# Side-chain edits in a minibinder directed at Heimdallarchaeum archease

The starting design was an 88-residue minibinder that lay against archease from Heimdallarchaeum through two helices. Experimental measurements played no part: all structures and binding effects were computed predictions.

Target sequence: MGNYRLLENETTGDFAFEAYGSSLEELFKYAGLATMSAMVDLSQLQGKQEYSFEIESPNLNMLFYEFLSELIFVKDVKMVFFTDFEIQIRENSGYKLHCKAKTTPIDNLKQDHFTDVKAATMHHLIVEKQGEQWYCKAILDL

Starting design: MRRRVLVYVFRVKRPERLDRMFRYLDRIVKYLVKGSDLELEVSPDLREVTLYVFVDGDEDVDEAYLKKVFKRASGQELVESYSYEEEV

Co-folded model of the target and the binder:
């Protein structure tokens, strides 16, 4: 069963997490939720609209980095948070990801949210299979 | 021909992030404003940066929305914004 876990970090400028999933799709779903949880209480997100996007990358670490980066970019240009991820990942000479997710306008929430994710980083970023499940770790700049 | 210039002045709070900020805001501007150009000017004392967004005169730009996006996405403190038109 998938989940994510927030990690203690040594600086006020970083947010780190780990996630697990029985599939790459489940892993990426929980990593997306972890990213949103850095900024907002997920229970406040009602998901009234949808947004879809696609990513192609040569390897899993780049795919993961680009996935998180796209969530952050769309958050900024459309001023939304994501929930209810539906993800498909296919491997053909690289990786193709299709994501459909629900969105909640930031303006529909209380504006007293204290943390904003500015970027995903490549520092310590990893996606790997551990036994029968998938694991990832990421550090986000705040 | 006329063009509009949008100006955003930031107080530098995280100088180590300025290169990333410029690249990221450039991506945002190109997404939100077709046919735009972006220039950055850093003050001599390195405590302020000024962002210039050049917009073709025929483009419809939601300046209030762009200000809101930049205030959130820059990672620096937005202290002033204004716009003007110039002959090209």
């Amino acid at each position: 069963m998938g989940n994510y876990r927030l990690l203690e970090n040594e600086t006020t400028g970083d947010f780190a997490f780990e996630a697990y999933g029985s599939s790459l799709e489940e892993l990426f779903k929980y990593a997306g939720l972890a990213t949103m949880s850095a900024m907002v209480d997920l229970s406040q997100l009602q998901g009234k609209q949808e947004y879809s996007f696609e990513i192609e990358s040569p390897n899993l670490n780049m795919l993961f980095y680009e996935f998180l980066s796209e969530l952050i970019f769309v958050k900024d240009v459309k001023m939304v948070f994501f929930t209810d991820f539906e993800i498909q990942i296919r491997e053909n000479s690289g990786y193709k990801l299709h994501c459909k997710a629900k969105t909640t306008p930031i303006d529909n929430l209380k504006q007293d949210h204290f943390t904003d994710v500015k970027a995903a980083t490549m520092h310590h970023l990893i996606v790997e299979k551990q036994g029968e499940q998938w694991y990832c770790k990421a550090i986000l700049d705040l | 021909m006329r063009r509009r210039v949008l100006v955003y002045v930031f107080r530098v709070k995280r100088p180590e992030r300025l290169d990333r900020m410029f690249r990221y805001l450039d991506r945002i501007v190109k997404y939100l404003v077709k046919g735009s150009d972006l220039e950055l000017e850093v003050s001599p004392d390195l405590r302020e940066v000024t962002l210039y967004v050049f917009v073709d005169g025929d483009e419809d730009v939601d300046e209030a929305y762009l200000k809101k996006v930049f205030k959130r996405a820059s990672g620096q403190e937005l202290v002033e914004s204004y716009s003007y038109e110039e002959e090209v």

On binder helix 1, Arg17 and Arg20 met target Asp141, Tyr24 hydrogen-bonded to Asp76, and Arg27 formed a salt bridge with Glu70. Tyr24, Arg27, Ile28 and Tyr31 covered target Phe73, the latter two also reaching Val77. On helix 2, Tyr65, Lys68 and Val69 gathered around target Met79, while Arg72 reached Lys118 and Ala73 rested on Asp76.

Each variant was built from, and compared with, the best design up to that point, called the parent. Edited positions always refer to the binder.

## 1. Val9 to Ile

With Val9 changed to Ile, the binder was predicted to perform like the parent. The edit added a methylene group in strand 1, where neither side chain made lasting contact with the target. It was not kept.

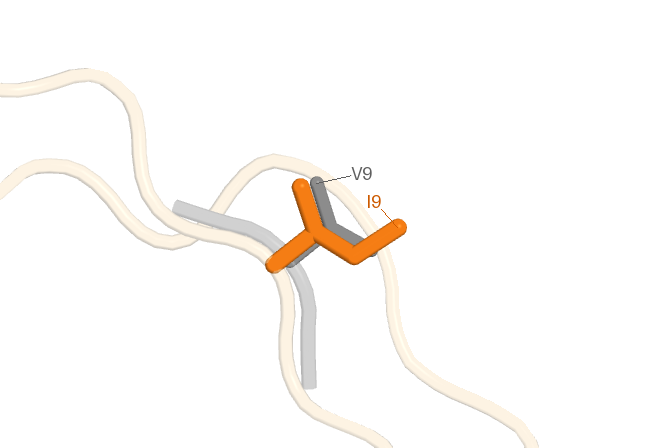
Val9 to Ile, with the old side chain gray and the new one orange; target residues, blue in close-ups, are too distant to appear here. Throughout, dashed lines are the polar contacts of just the one model drawn; a bond that most other predictions lack is treated as absent in the text.

## 2. Lys71 to Glu

Once Lys71 was replaced by Glu, predicted binding became neither tighter nor weaker. This helix 2 position did not engage the target with either residue, which probably explains why a charge reversal was tolerated. The parent was retained.

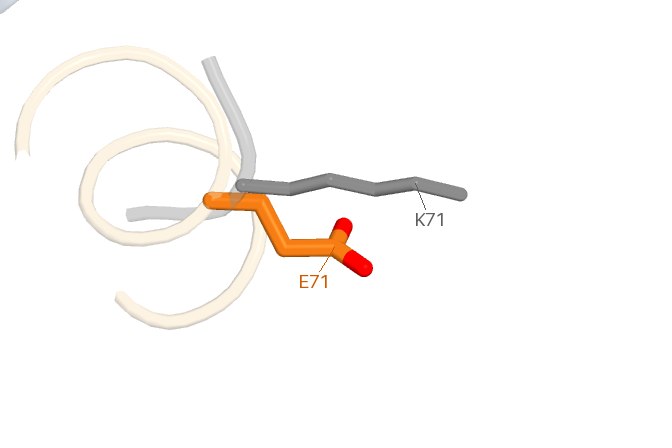
Lys71 to Glu, with no target residue near enough to be drawn.

## 3. Arg27 to Leu

After Arg27 was changed to Leu, the binder was expected to grip the target far more loosely than the parent. Arginine in helix 1 had paired with target Glu70 while lying against Phe73; with leucine, no reliable binding arrangement emerged. Leucine is shorter and uncharged, so the result suggested that hydrophobic bulk alone was insufficient here. The edit was discarded.

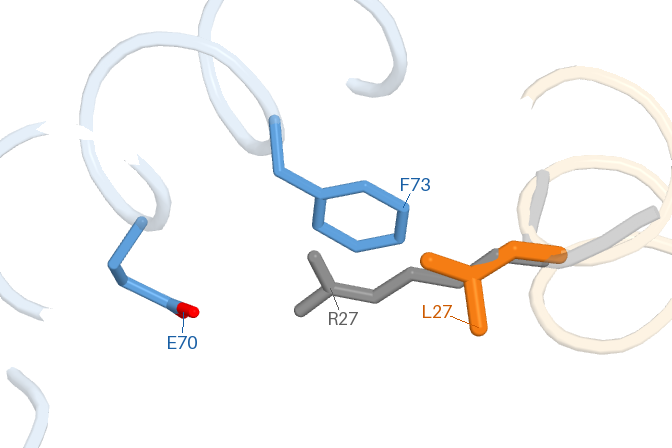
Arg27 to Leu, shown with target Glu70 and Phe73.

## 4. Arg17 to Met and Lys68 to Glu

The combination of Arg17 to Met and Lys68 to Glu was judged detrimental to predicted binding. Arg17 had rested on target Asp141 and hydrogen-bonded to the Leu142 backbone, whereas methionine only grazed Asp141. Lys68 had lain against target Met79 and paired with Asp107, whereas glutamate merely brushed Met79. Binder Arg20 also left target Ala119, and binder Arg72 lost its backbone hydrogen bond to Lys118.

Both edits removed a positive charge beside a target carboxylate, a plausible cause, but their shares could not be separated. Neither was kept.

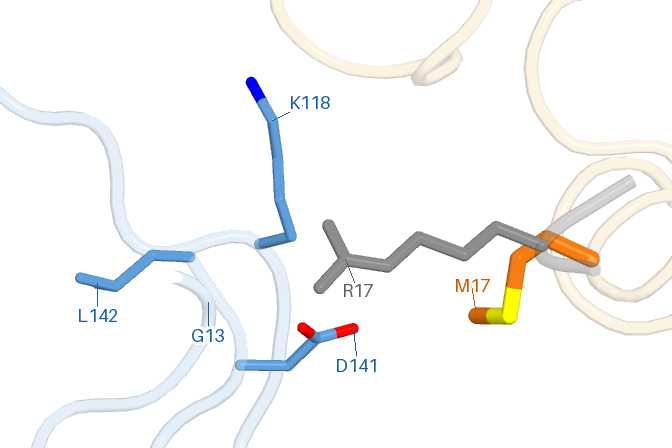
Arg17 to Met, shown with target Gly13, Lys118, Asp141 and Leu142.

## 5. Arg17 to Ile and Ile28 to Phe

Changing Arg17 to Ile and Ile28 to Phe was predicted to leave the binder much less able to bind. The variant could not be placed on the target with confidence, so its contacts were unknown. Isoleucine cannot supply the side-chain hydrogen bond that Arg17 gave to target Leu142, and phenylalanine may have crowded the spot where Ile28 met Phe73 and Val77. Either edit could have been responsible, and both were dropped.

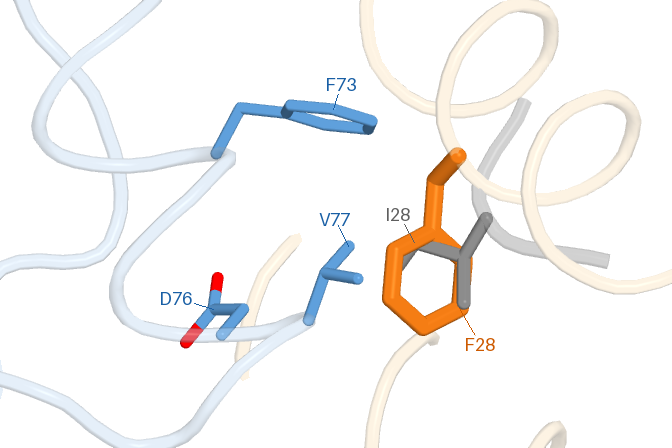
Ile28 to Phe, shown with target Phe73, Asp76 and Val77.

## 6. Arg72 to Lys

The Arg72 to Lys variant matched the parent in predicted binding. Lysine preserved the backbone hydrogen bond from helix 2 to target Lys118 and added salt bridges with Asp76 and Asp116, but it also approached the positively charged target Lys75. Attraction and repulsion may have offset each other. Arg72 was retained.

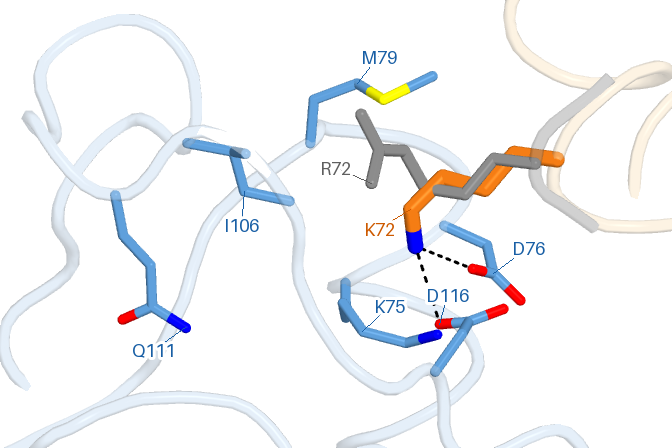
Arg72 to Lys, shown with target residues including Lys75, Asp76 and Asp116.

## 7. Arg20 to His

Introducing His in place of Arg20 left the modelled affinity about the same. Arginine had contacted target Ala119 and formed a salt bridge with Asp141; the shorter histidine only skimmed Lys118 and Ala119. The bridge therefore seemed dispensable, perhaps because binder Arg17 also attended Asp141. The edit was not adopted.

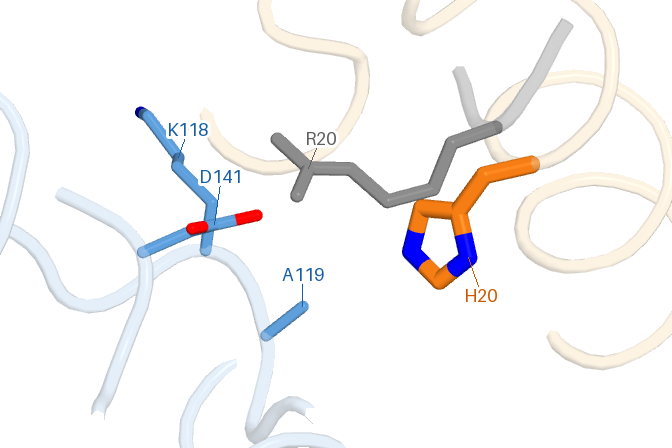
Arg20 to His, shown with target Lys118, Ala119 and Asp141.

## 8. Tyr31 to Thr

With Tyr31 changed to Thr, the binder was expected to hold the target more loosely than the parent. The tyrosine had spanned target Phe73 and Val77, but threonine reached only Phe73. Neighbouring binder Leu32 took up contact with Val77, apparently without making up for the broad aromatic surface. Tyr31 stayed.

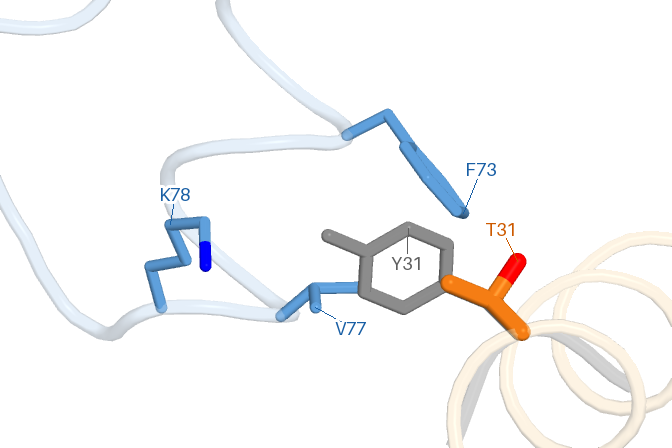
Tyr31 to Thr, shown with target Phe73, Val77 and Lys78.

## 9. Arg17 to Lys and Arg72 to Asn

For Arg17 to Lys together with Arg72 to Asn, the computed verdict was unfavorable. Lys17 formed a salt bridge with target Asp141 but lacked arginine's packing there and its hydrogen bond to Leu142. Asn72 lost the backbone hydrogen bond to target Lys118 and made only glancing contact with Met79, Asp116 and Lys118. Binder Tyr24 also lost a hydrogen bond to the target Ile72 backbone. The decline could not be assigned to either edit alone, and neither was kept.

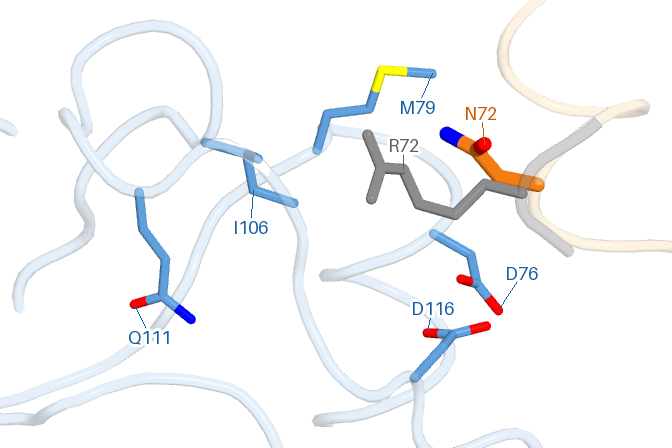
Arg72 to Asn, shown with target residues including Asp76, Met79 and Asp116.

## 10. Arg27 to Asn and Lys68 to Asn

Replacing both Arg27 and Lys68 with Asn was predicted to leave the binder far less capable of binding. No dependable model of the complex was obtained. Short, neutral asparagine could reproduce neither salt bridge, to target Glu70 or to Asp107. The result was consistent with the sensitivity of position 27 in variant 3, although a contribution from position 68 remained possible. Both edits were discarded.

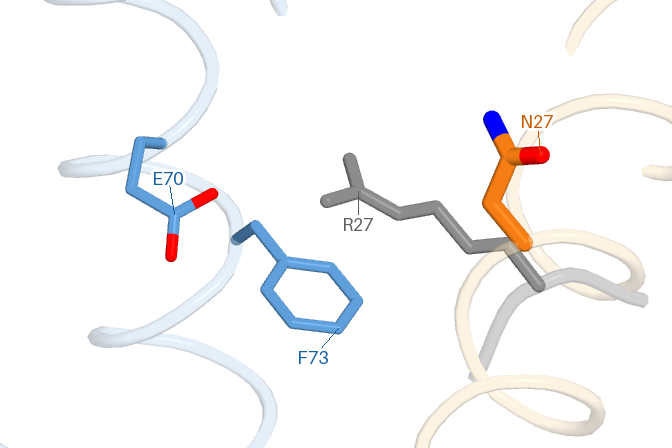
Arg27 to Asn, shown with target Glu70 and Phe73.

## 11. Arg23 to Ala and Leu38 to Asp

Carrying Arg23 to Ala and Leu38 to Asp, the binder was predicted to outperform the parent. Neither position, in helix 1 and strand 2 respectively, held the target before or after. Elsewhere, binder Leu32 gained contact with target Val77, and binder Tyr24 lost its hydrogen bond to the Ile72 backbone.

These shifts did not clearly explain the gain, since each had also appeared in a variant predicted to be weaker. Both edits lowered the binder's net positive charge, but neither was examined alone. This variant became the parent.

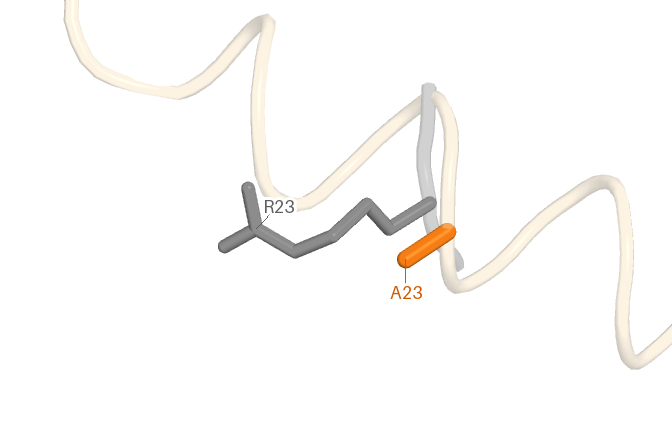
Arg23 to Ala, with no target residue close enough to be shown.

## 12. Arg20 to Glu and Arg27 to Lys

Once Arg20 was changed to Glu and Arg27 to Lys, the design became a much weaker binder in the prediction. Glu20 gave up arginine's contacts with target Ala119 and Asp141. Lys27 still lay against target Phe73 but, despite its charge, no longer paired with Glu70. The backbone hydrogen bond between binder Arg72 and target Lys118 also disappeared.

Because histidine had been tolerated at position 20, the likelier causes were the lost Glu70 bridge, a negative charge near Asp141, or both. Neither edit was kept.

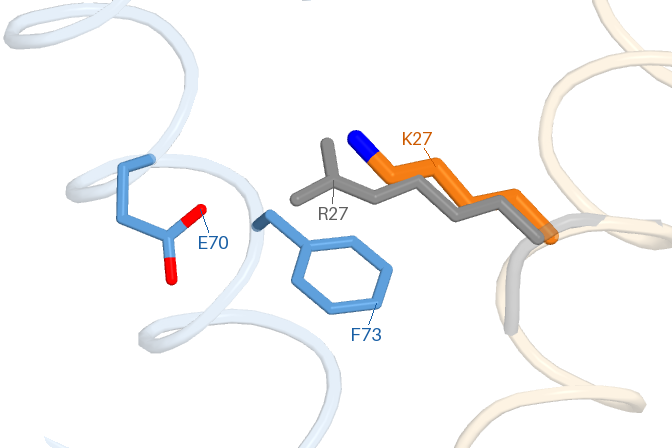
Arg27 to Lys, shown with target Glu70 and Phe73.

## 13. Met21 to Glu

After Met21 was changed to Glu, the binder was expected to grip the target more tightly than the parent. Neither residue made sustained contact with the target, so the effect was presumably indirect. Glutamate may have steadied helix 1 near binder Arg17 and Arg20, although the contacts did not establish this. The edit was carried forward into the new parent.

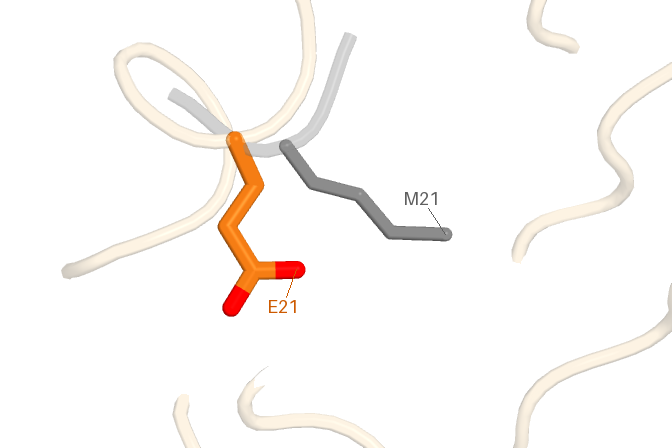
Met21 to Glu, with no target residue within drawing distance.

## 14. Tyr24 to Arg

The Tyr24 to Arg edit was computed to be detrimental. Tyrosine had lain against target Phe73 and Asp76 and hydrogen-bonded to the latter. Arginine formed a salt bridge with Asp76, rested on Lys118 and hydrogen-bonded to its backbone, but abandoned Phe73. Binder Arg72 gained contact with target Ile106, while binder Arg20 left Ala119. The new interactions apparently did not repay the loss of aromatic packing, and Tyr24 was retained.

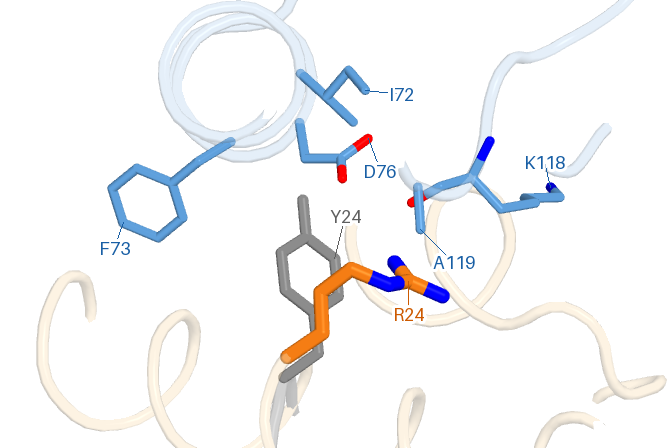
Tyr24 to Arg, shown with target residues including Phe73, Asp76 and Lys118.

## 15. Leu32 to Phe

Changing Leu32 to Phe was predicted to leave the binder just as able to bind. Both side chains reached from helix 1 to target Val77, suggesting that either hydrophobic group sufficed. The parent was unchanged.

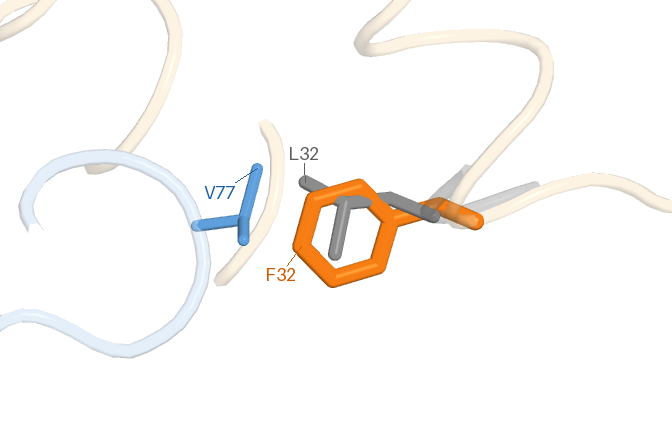
Leu32 to Phe, shown with target Val77.

## 16. Glu21 to Ile

With Glu21 changed to Ile, the binder was predicted to underperform the parent. Position 21 still did not engage the target, but its neighbours suffered. Binder Arg17 lost its packing on target Asp141 and its hydrogen bond to Leu142, and binder Arg20 left Ala119. Binder Lys13 also came near the like charge of target Lys118. With glutamate favored over both methionine and isoleucine, an acidic residue here may have helped position this basic stretch. Glu21 was retained.

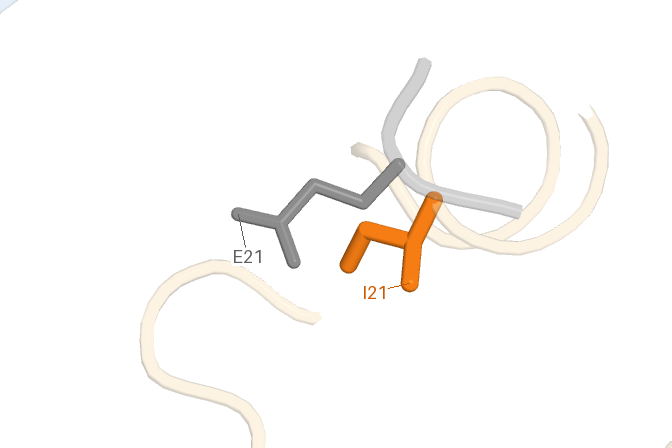
Glu21 to Ile, with no target residue near enough to appear.

## The resulting design

The best design overall was variant 13, which carried Met21 to Glu, Arg23 to Ala and Leu38 to Asp. It was predicted to bind better than the starting design, and its interface was modelled with confidence.

Final design: MRRRVLVYVFRVKRPERLDREFAYLDRIVKYLVKGSDDELEVSPDLREVTLYVFVDGDEDVDEAYLKKVFKRASGQELVESYSYEEEV

None of the changed residues held the target directly. Compared with the start, binder Arg17 added a salt bridge with target Asp141 and a hydrogen bond to the Gly13 backbone. Binder Leu32 met Val77, and binder Ser74 formed a backbone hydrogen bond with Lys118. The contact of binder Val69 with Met79 and the bond from binder Tyr24 to Ile72 were absent.

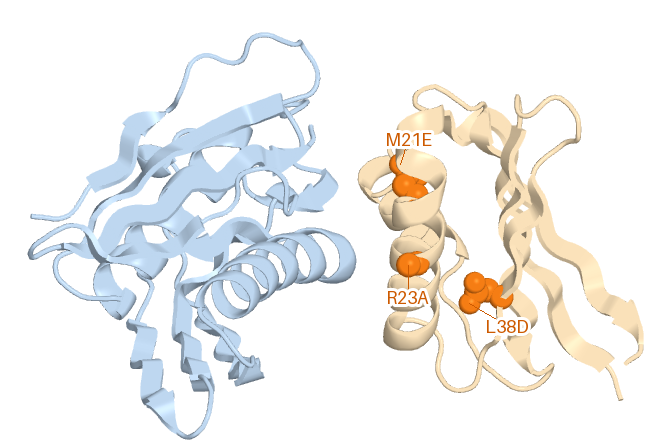
The final complex, with the target pale blue, the binder pale orange and side chains that differ from the start as orange spheres.

## What the predictions favored for this target

The predictions favored broad hydrophobic coverage of target Phe73 and Val77 by binder helix 1. Tyrosine was preferred to arginine at position 24, where it also hydrogen-bonded to Asp76, and to threonine at position 31. Ile28 completed this patch, and position 32 accepted leucine or phenylalanine. On helix 2, Tyr65 and Lys68 covered target Met79.

Around this patch, the predictions favored long basic side chains facing the target's carboxylates. The clearest case was binder Arg27 against Glu70, since every variant that replaced it fared far worse. Arg17 near Asp141 and Lys68 near Asp107 also appeared worth preserving, although they were only edited in pairs. Position 20 tolerated histidine, and position 72 tolerated lysine.

Away from the contact surface, the predictions favored Glu21 and the pairing of Ala23 with Asp38. They argued against hydrophobic residues at position 21 and against trading aromatic packing for extra polar contacts, and, less certainly, against acidic side chains opposite target Asp107 or Asp141.